User: How can a small binder grip a helical surface where oily side chains lie among charges of both signs? The target is a phage gp6-like head-tail connector protein from Bacillaceae, and the binder has 71 residues.

Target sequence: MATVEERVLNRLTKIPGVTSADVARWVGEATNESGITEGEESYLDNALVYLSLHLAYEEISTDAARYFTYTDRDETVDKTNVFENYSKLANQALRKYRYHRNGGTSITVTPERADHR

Starting binder: SNLLGREGTPEQEEAFERLLAEFRAAEDRLFDAIDRVGEGNKEAVAALDADYSRFIRERLIEFFEWVKQQQ

The two are predicted to dock like this:
């Protein structure tokens, strides 16, 4: 059975510059933020994968956008496209995290707003 | 050989952090709106996603043009 870390790495393996150390860090951050213990429930393991992916896609989008040493029109469009694409992936991952965290049930109006992220 | 490095003046980095805060607020509004229309309303969700993407793109282009003018 693949670990959460292995599952996240497999999803990100095609992205240039992503290392196994990055993945371990994102999984650790997701674990701390969610309070999920890996291995207790499969739906919680799924949620942990998607929160880890959310954190990864957020960081990738911002790193791509922070390259400021020189810009021209084509570079600005490229950086904007990369940020937009990874922001969409990050939002989709967060929505999947919310879905799996609650076993397929939407979060009610009173939940902690930080949990939405 | 990882993610692209970050190189900006302190002013540019501070402005980018403010921009990220704007994006986080827009993301919150997006999720609140999706909750109201329901995930099953695929057409409405797609329109909300498109509005979010347009906002992000327009603000990023504006930011990068501002950075370019400083070089």
């Amino acid at each position: 059975m693949a670990t959460v870390e292995e599952r996240v790495l497999n999803r990100l393996t095609k992205i240039p510059g992503v290392t196994s150390a990055d993945v371990a860090r994102w999984v650790g951050e997701a674990t701390n933020e969610s309070g999920i213990t890996e291995g207790e429930e499969s739906y919680l393991d799924n949620a942990l994968v998607y929160l880890s992916l959310h954190l990864a896609y957020e960081e990738i989008s911002t790193d791509a956008a922070r390259y400021f040493t020189y810009t021209d029109r084509d570079e600005t469009v490229d950086k904007t496209n990369v940020f937009e694409n990874y922001s969409k992936l990050a939002n989709q991952a967060l929505r999947k995290y919310r879905y799996h965290r609650n076993g397929g049930t939407s979060i009610t109006v009173t939940p902690e707003r930080a949990d939405h992220r | 050989s990882n993610l692209l490095g970050r190189e900006g003046t302190p002013e540019q980095e501070e402005a980018f952090e403010r921009l990220l805060a704007e994006f986080r607020a827009a993301e919150d509004r997006l999720f609140d709106a999706i909750d109201r229309v329901g995930e099953g309303n695929k057409e409405a969700v797609a329109a909300l996603d498109a509005d979010y993407s347009r906002f992000i793109r327009e603000r990023l282009i504006e930011f990068f043009e501002w950075v370019k003018q400083q070089q």

Advisor: It has to cover the nonpolar patches while leaving each nearby charge a partner or access to water. Every structure and outcome here is a computed prediction, with no binding measurements behind it. Each design mutates the baseline, meaning the best binder so far, and is compared with it.

User: In the starting binder, E27 touches target N91 and pairs with R117, but lies near the target's acidic E58. Binder F31 rests against target N91, L94 and R95. What do E27R and F31M do in this first helix?

Advisor: Predicted affinity is much higher, and this design becomes the baseline. R27 forms a salt bridge with target E58, M31 keeps target N91 and R95, and binder Y52 gains a hydrogen bond to target S87. Turning repulsion into attraction is a plausible reason, though the two mutations aren't separated.

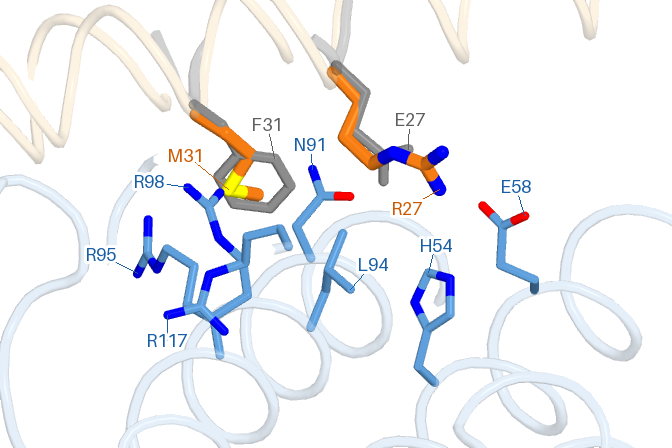
F31M and E27R near target H54, E58, N91, L94, R95, R98 and R117, with old side chains gray, new ones orange and target residues blue. In every panel, a dashed line is a polar contact in that particular model; a bond that most other predictions lack is treated as absent in the text.

User: On the second helix, Y52 contacts target S87 and N91, while F64 leans on target T76 and K79. What about Y52V with F64Q?

Advisor: Predicted affinity is about the same, so the baseline stays. V52 loses steady contact, but the binder shifts, and Q64 and E13 hydrogen-bond to target T69 and Y70 respectively. These gains may offset the losses.

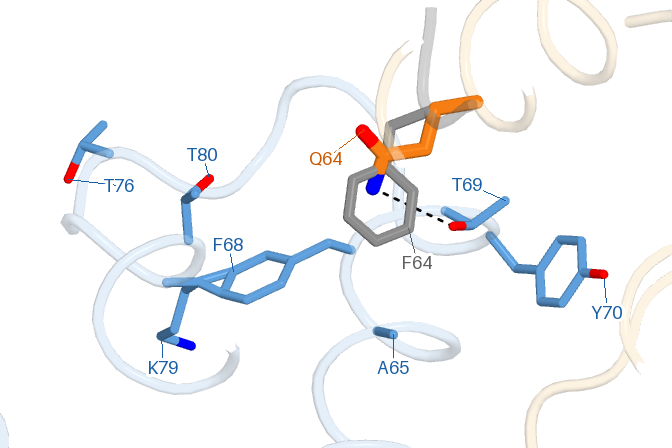
F64Q amid target F68, T69, Y70, T76 and K79.

User: And E13K with V45F? E13, in the first helix, has no steady partner, and V45, in the second, grazes target R95.

Advisor: They give lower predicted affinity. K13 stays free, F45 lies against target R95, and binder D49 switches its salt bridge from that arginine to target K88. The ring may disturb a useful pairing, but the charge reversal could also matter.

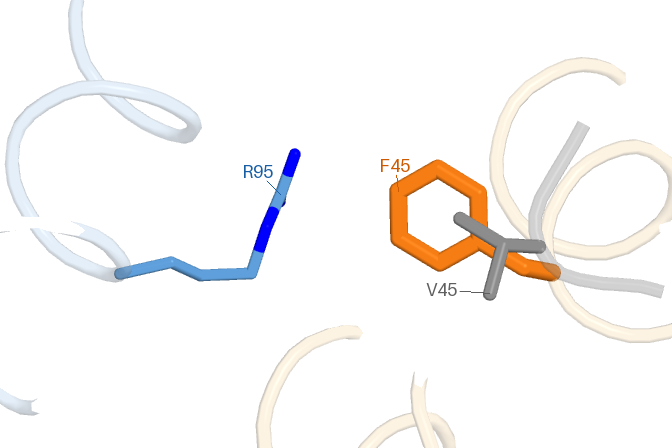
V45F beside target R95.

User: Loop residue E39 pairs with target R95. R57, on the second helix, pairs with target E84 and contacts T80 and N81. How do E39K and R57K fare?

Advisor: Predicted affinity is far lower. In a shifted pose, K39 only brushes target R95, and K57 keeps only target T80. Losing both salt bridges probably explains it; even at equal charge, lysine lacks arginine's reach and broad hydrogen-bonding group.

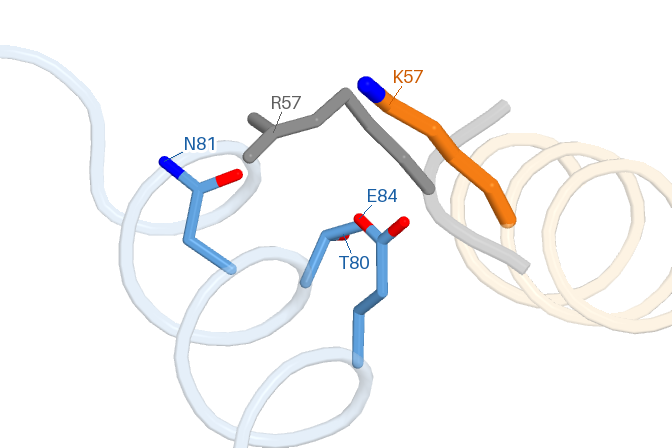
R57K with target T80, N81 and E84.

User: L3, in the opening loop, makes no lasting contact. What does L3Y do?

Advisor: It leaves predicted affinity essentially unchanged. Y3 reaches target T62 and F83 as the binder repositions, but the added contact brings no evident net benefit.

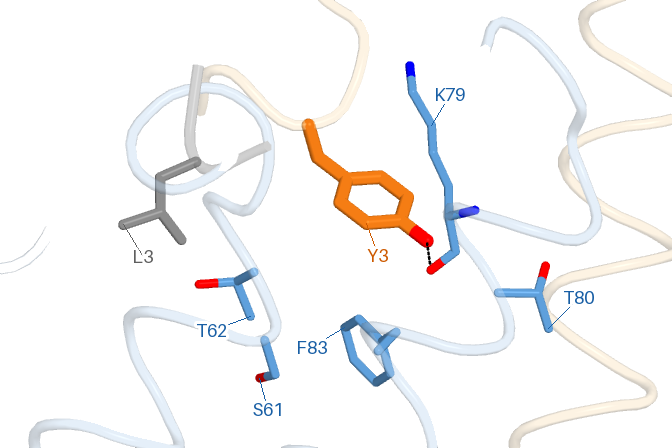
L3Y near target T62 and F83, with the old binder laid onto the new pose.

User: M31 sits against target N91 and R95. What happens with M31T?

Advisor: Predicted affinity is lower. T31 loses both contacts and just skims target R98. Threonine is probably too short to cover this patch, and its branching suits helices less well.

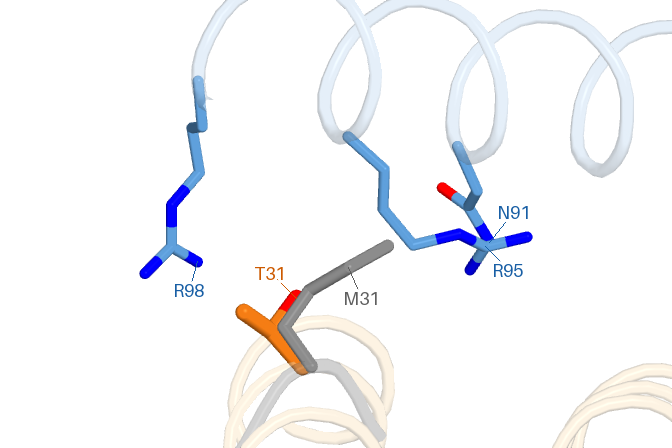
M31T facing target N91, R95 and R98.

User: What about R24E, at a first-helix position with no steady contact in the baseline?

Advisor: There is no clear change in predicted affinity. E24 finds no partner either, so this position seems to tolerate either charge, although binder Y52 loses its contact with target N91.

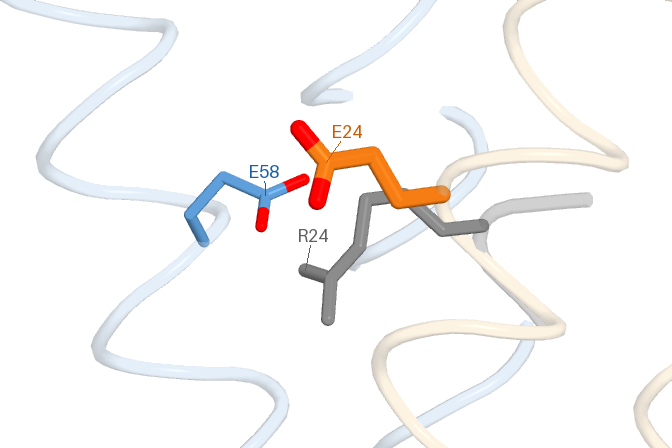
R24E and target E58.

User: Also in the first helix, L20 nestles against target T62 and F83, and L30 grazes target N91. What follows from L20F with L30K?

Advisor: Predicted affinity is much lower. The binder can't be placed reliably, so there are no new contacts to interpret. Phenylalanine might crowd the interface, or lysine might unsettle the binder's own packing, but both are guesses.

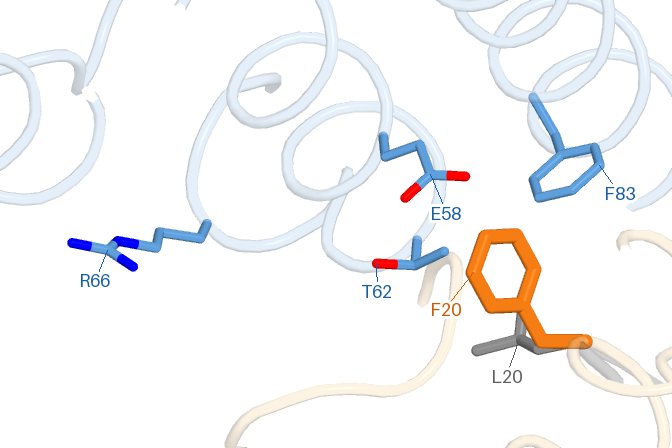
L20F with target E58, T62, R66 and F83.

User: E13 still has no steady partner. How does E13I compare?

Advisor: Predicted affinity holds about level. The pose moves, but I13 makes no lasting contact, so its oily side chain seems to have nothing to cover.

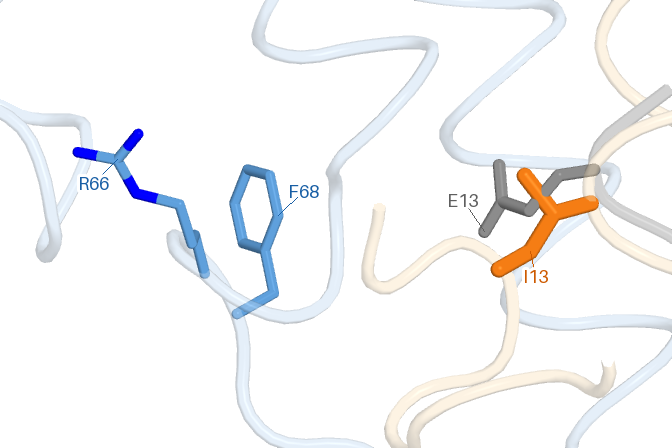
E13I near target R66 and F68.

User: D49, on the second helix, forms a salt bridge with target R95. What does D49W do?

Advisor: It lowers predicted affinity. W49 spreads over target K88, N91 and Q92, and in the altered pose binder D35 pairs with target R95. The new contacts apparently don't repay removing an acid from this basic region.

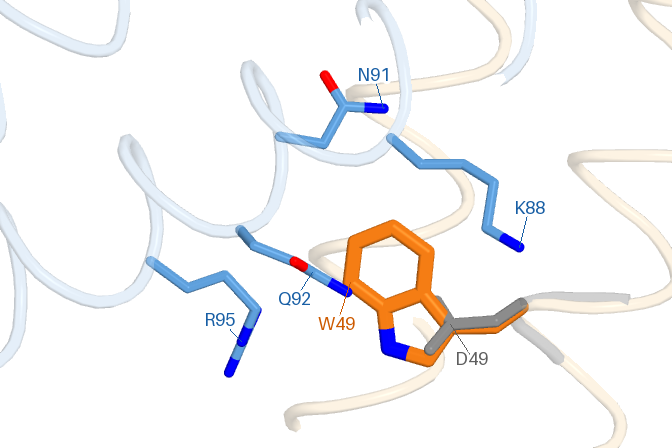
D49W among target K88, N91, Q92 and R95.

User: What about M31L with V67L? M31 touches target N91 and R95, while V67, late in the second helix, has no steady contact.

Advisor: Predicted affinity is comparable, and neither mutation is kept. L31 meets target L94 and R95, and L67 reaches target F68. Leucine seems a reasonable nonpolar substitute for methionine, though opposing effects could cancel.

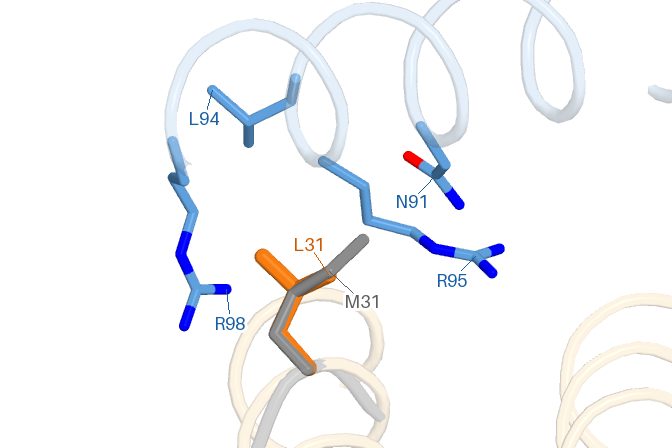
M31L with target N91, L94, R95 and R98.

User: Nearby, K68 has no lasting target contact. And K68A?

Advisor: Predicted affinity comes out lower. A68 has no partner either, yet the binder shifts and its D35 loses a salt bridge to target R98. The local contacts don't explain this distant effect.

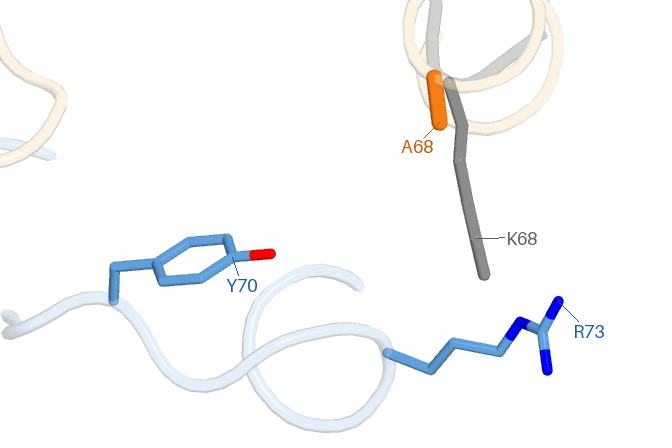
K68A near target Y70 and R73.

User: N2 is free of the target in the opening loop, and S53, in the second helix, touches target E84. How do N2Y and S53R perform?

Advisor: The pair has lower predicted affinity. Y2 stays free, while R53 pairs with target E84 but approaches the target's positive K88. As the pose changes, binder D49 loses target R95, and binder Y52 loses target S87 and N91. The new salt bridge may cost more than it supplies.

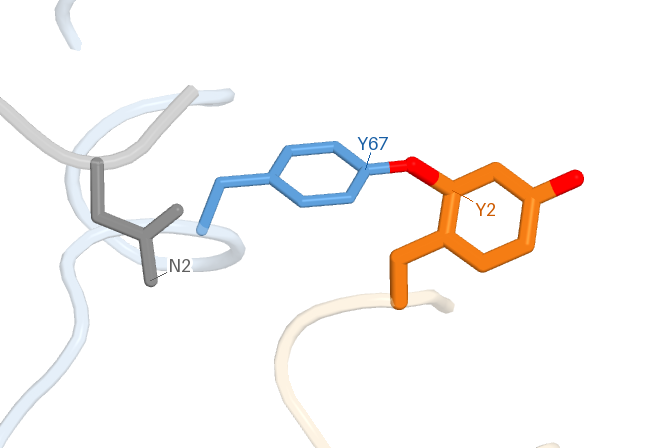
N2Y near target Y67, with the old binder laid onto the new pose.

User: In the first helix, Q12 has no steady partner and F23 lies against target F83. What do Q12H and F23M give?

Advisor: Far lower predicted affinity. H12 brushes target Y70, and M23 still touches target F83, but binder L20 and I56 both lose that ring in the shifted pose. F23 may organize this nonpolar cluster, although its role isn't isolated.

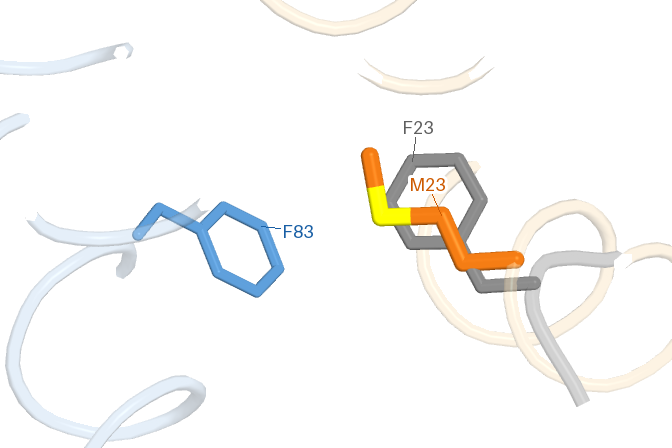
F23M beside target F83.

User: Y52 hydrogen-bonds to target S87 and rests on target N91. What happens with Y52W?

Advisor: Predicted affinity is higher, and W52 joins the baseline. The binder adjusts, with tryptophan lying against both target residues without the hydrogen bond. Its broader ring probably covers this stretch of helix better.

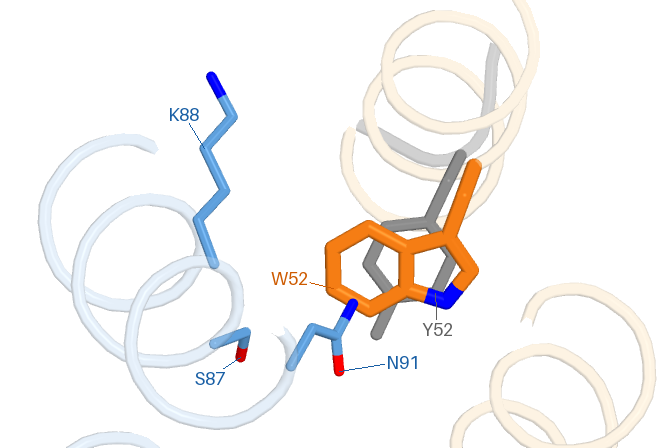
Y52W with target S87, K88 and N91.

User: R27 now contacts target H54 and L94 and pairs with target E58, while E39 pairs with target R95. What about R27K with E39G?

Advisor: Predicted affinity is lower than the baseline's. K27 keeps the E58 bridge and touches target N91, but loses target H54 and L94. G39 has no partner. Either loss could be responsible, and glycine may also loosen the loop.

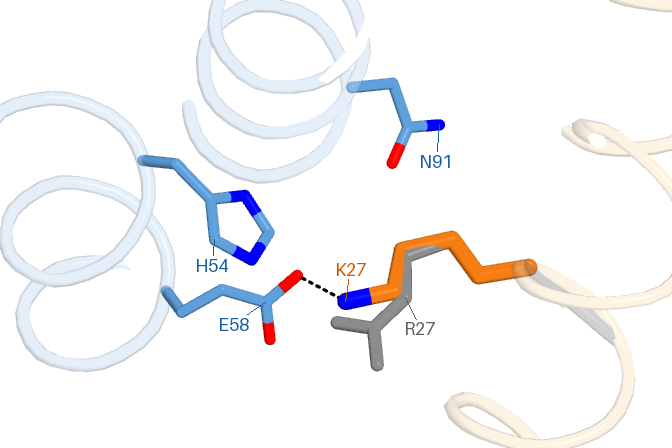
R27K near target H54, E58 and N91, with the old binder laid onto the new pose.

User: Loop residue G5 grazes target Y70, and M31 now covers target N91, L94 and R95. How do G5Q and M31F fare?

Advisor: Together they give higher predicted affinity, and both enter the baseline. Q5 has no steady contact, and F31 covers the same three residues. The pose shifts, bringing binder F16, D35 and W52 to target T62, R95 and K88 respectively, while some contacts go, including binder D49's salt bridge. The rigid ring may fit better, but replacing a flexible glycine could also contribute.

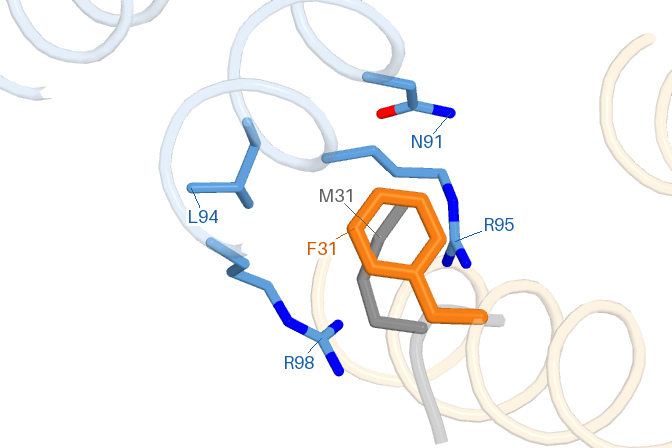
M31F facing target N91, L94, R95 and R98.

User: F16, in the first helix, lies across target T62, A65 and R66, and L30 skims target N91. What do F16K and L30G do?

Advisor: They lower predicted affinity. K16 puts a positive charge near target R66, G30 has no contact, and the binder moves. Trading packing for repulsion is a likely cost, and glycine may weaken the helix.

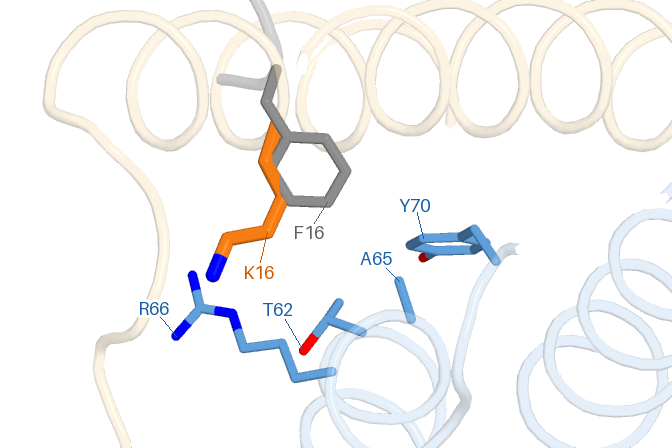
F16K among target T62, A65, R66 and Y70.

User: Loop residue E7 brushes target R66 and Y70, while F31 covers target N91, L94 and R95. What about E7F with F31D?

Advisor: Predicted affinity is lower. In a changed pose, F7 meets target R66 and T69, and D31 forms salt bridges with target R95 and R98. As with threonine, losing nonpolar cover at position 31 may be the cost, though E7F could share responsibility.

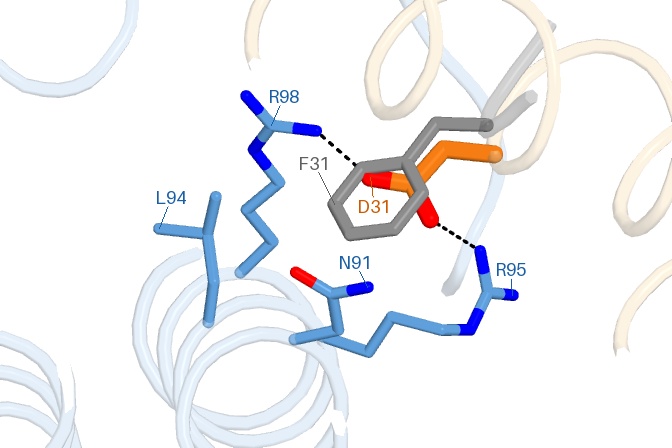
F31D with target N91, L94, R95 and R98.

User: Which design is best overall?

Advisor: The baseline carrying G5Q, E27R and Y52W, with position 31 back to its original phenylalanine. Its predicted affinity is far higher than the starting binder's, and its interface is confidently modelled.

Final binder: SNLLQREGTPEQEEAFERLLAEFRAARDRLFDAIDRVGEGNKEAVAALDADWSRFIRERLIEFFEWVKQQQ

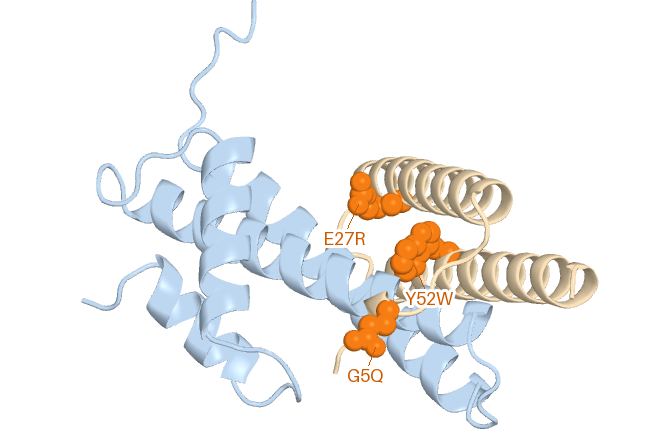
The whole final complex, with the target pale blue, the binder pale orange and side chains that differ from the start as orange spheres.

User: What does this target want from a binder?

Advisor: The predictions favor large nonpolar side chains along the target helix running through S87, N91 and L94, with tryptophan at binder position 52 and phenylalanine, or possibly methionine or leucine, at 31. Binder F23, I56 and L60 surround target F83, and binder F16 covers target T62, A65 and R66.

Around that packing, they favor acids at binder positions 35 and 39, facing target R95 and R98, and arginine at 57, facing target E84. Arginine is also preferred at 27, where it pairs with target E58 in earlier baselines but lies against target N91 and L94 in the final one. Several of these preferences rest on paired mutations or contacts alone.

The predictions discourage small polar residues at 31, positive charges facing target R66, K88 or R95, and giving up established packing just to add a salt bridge.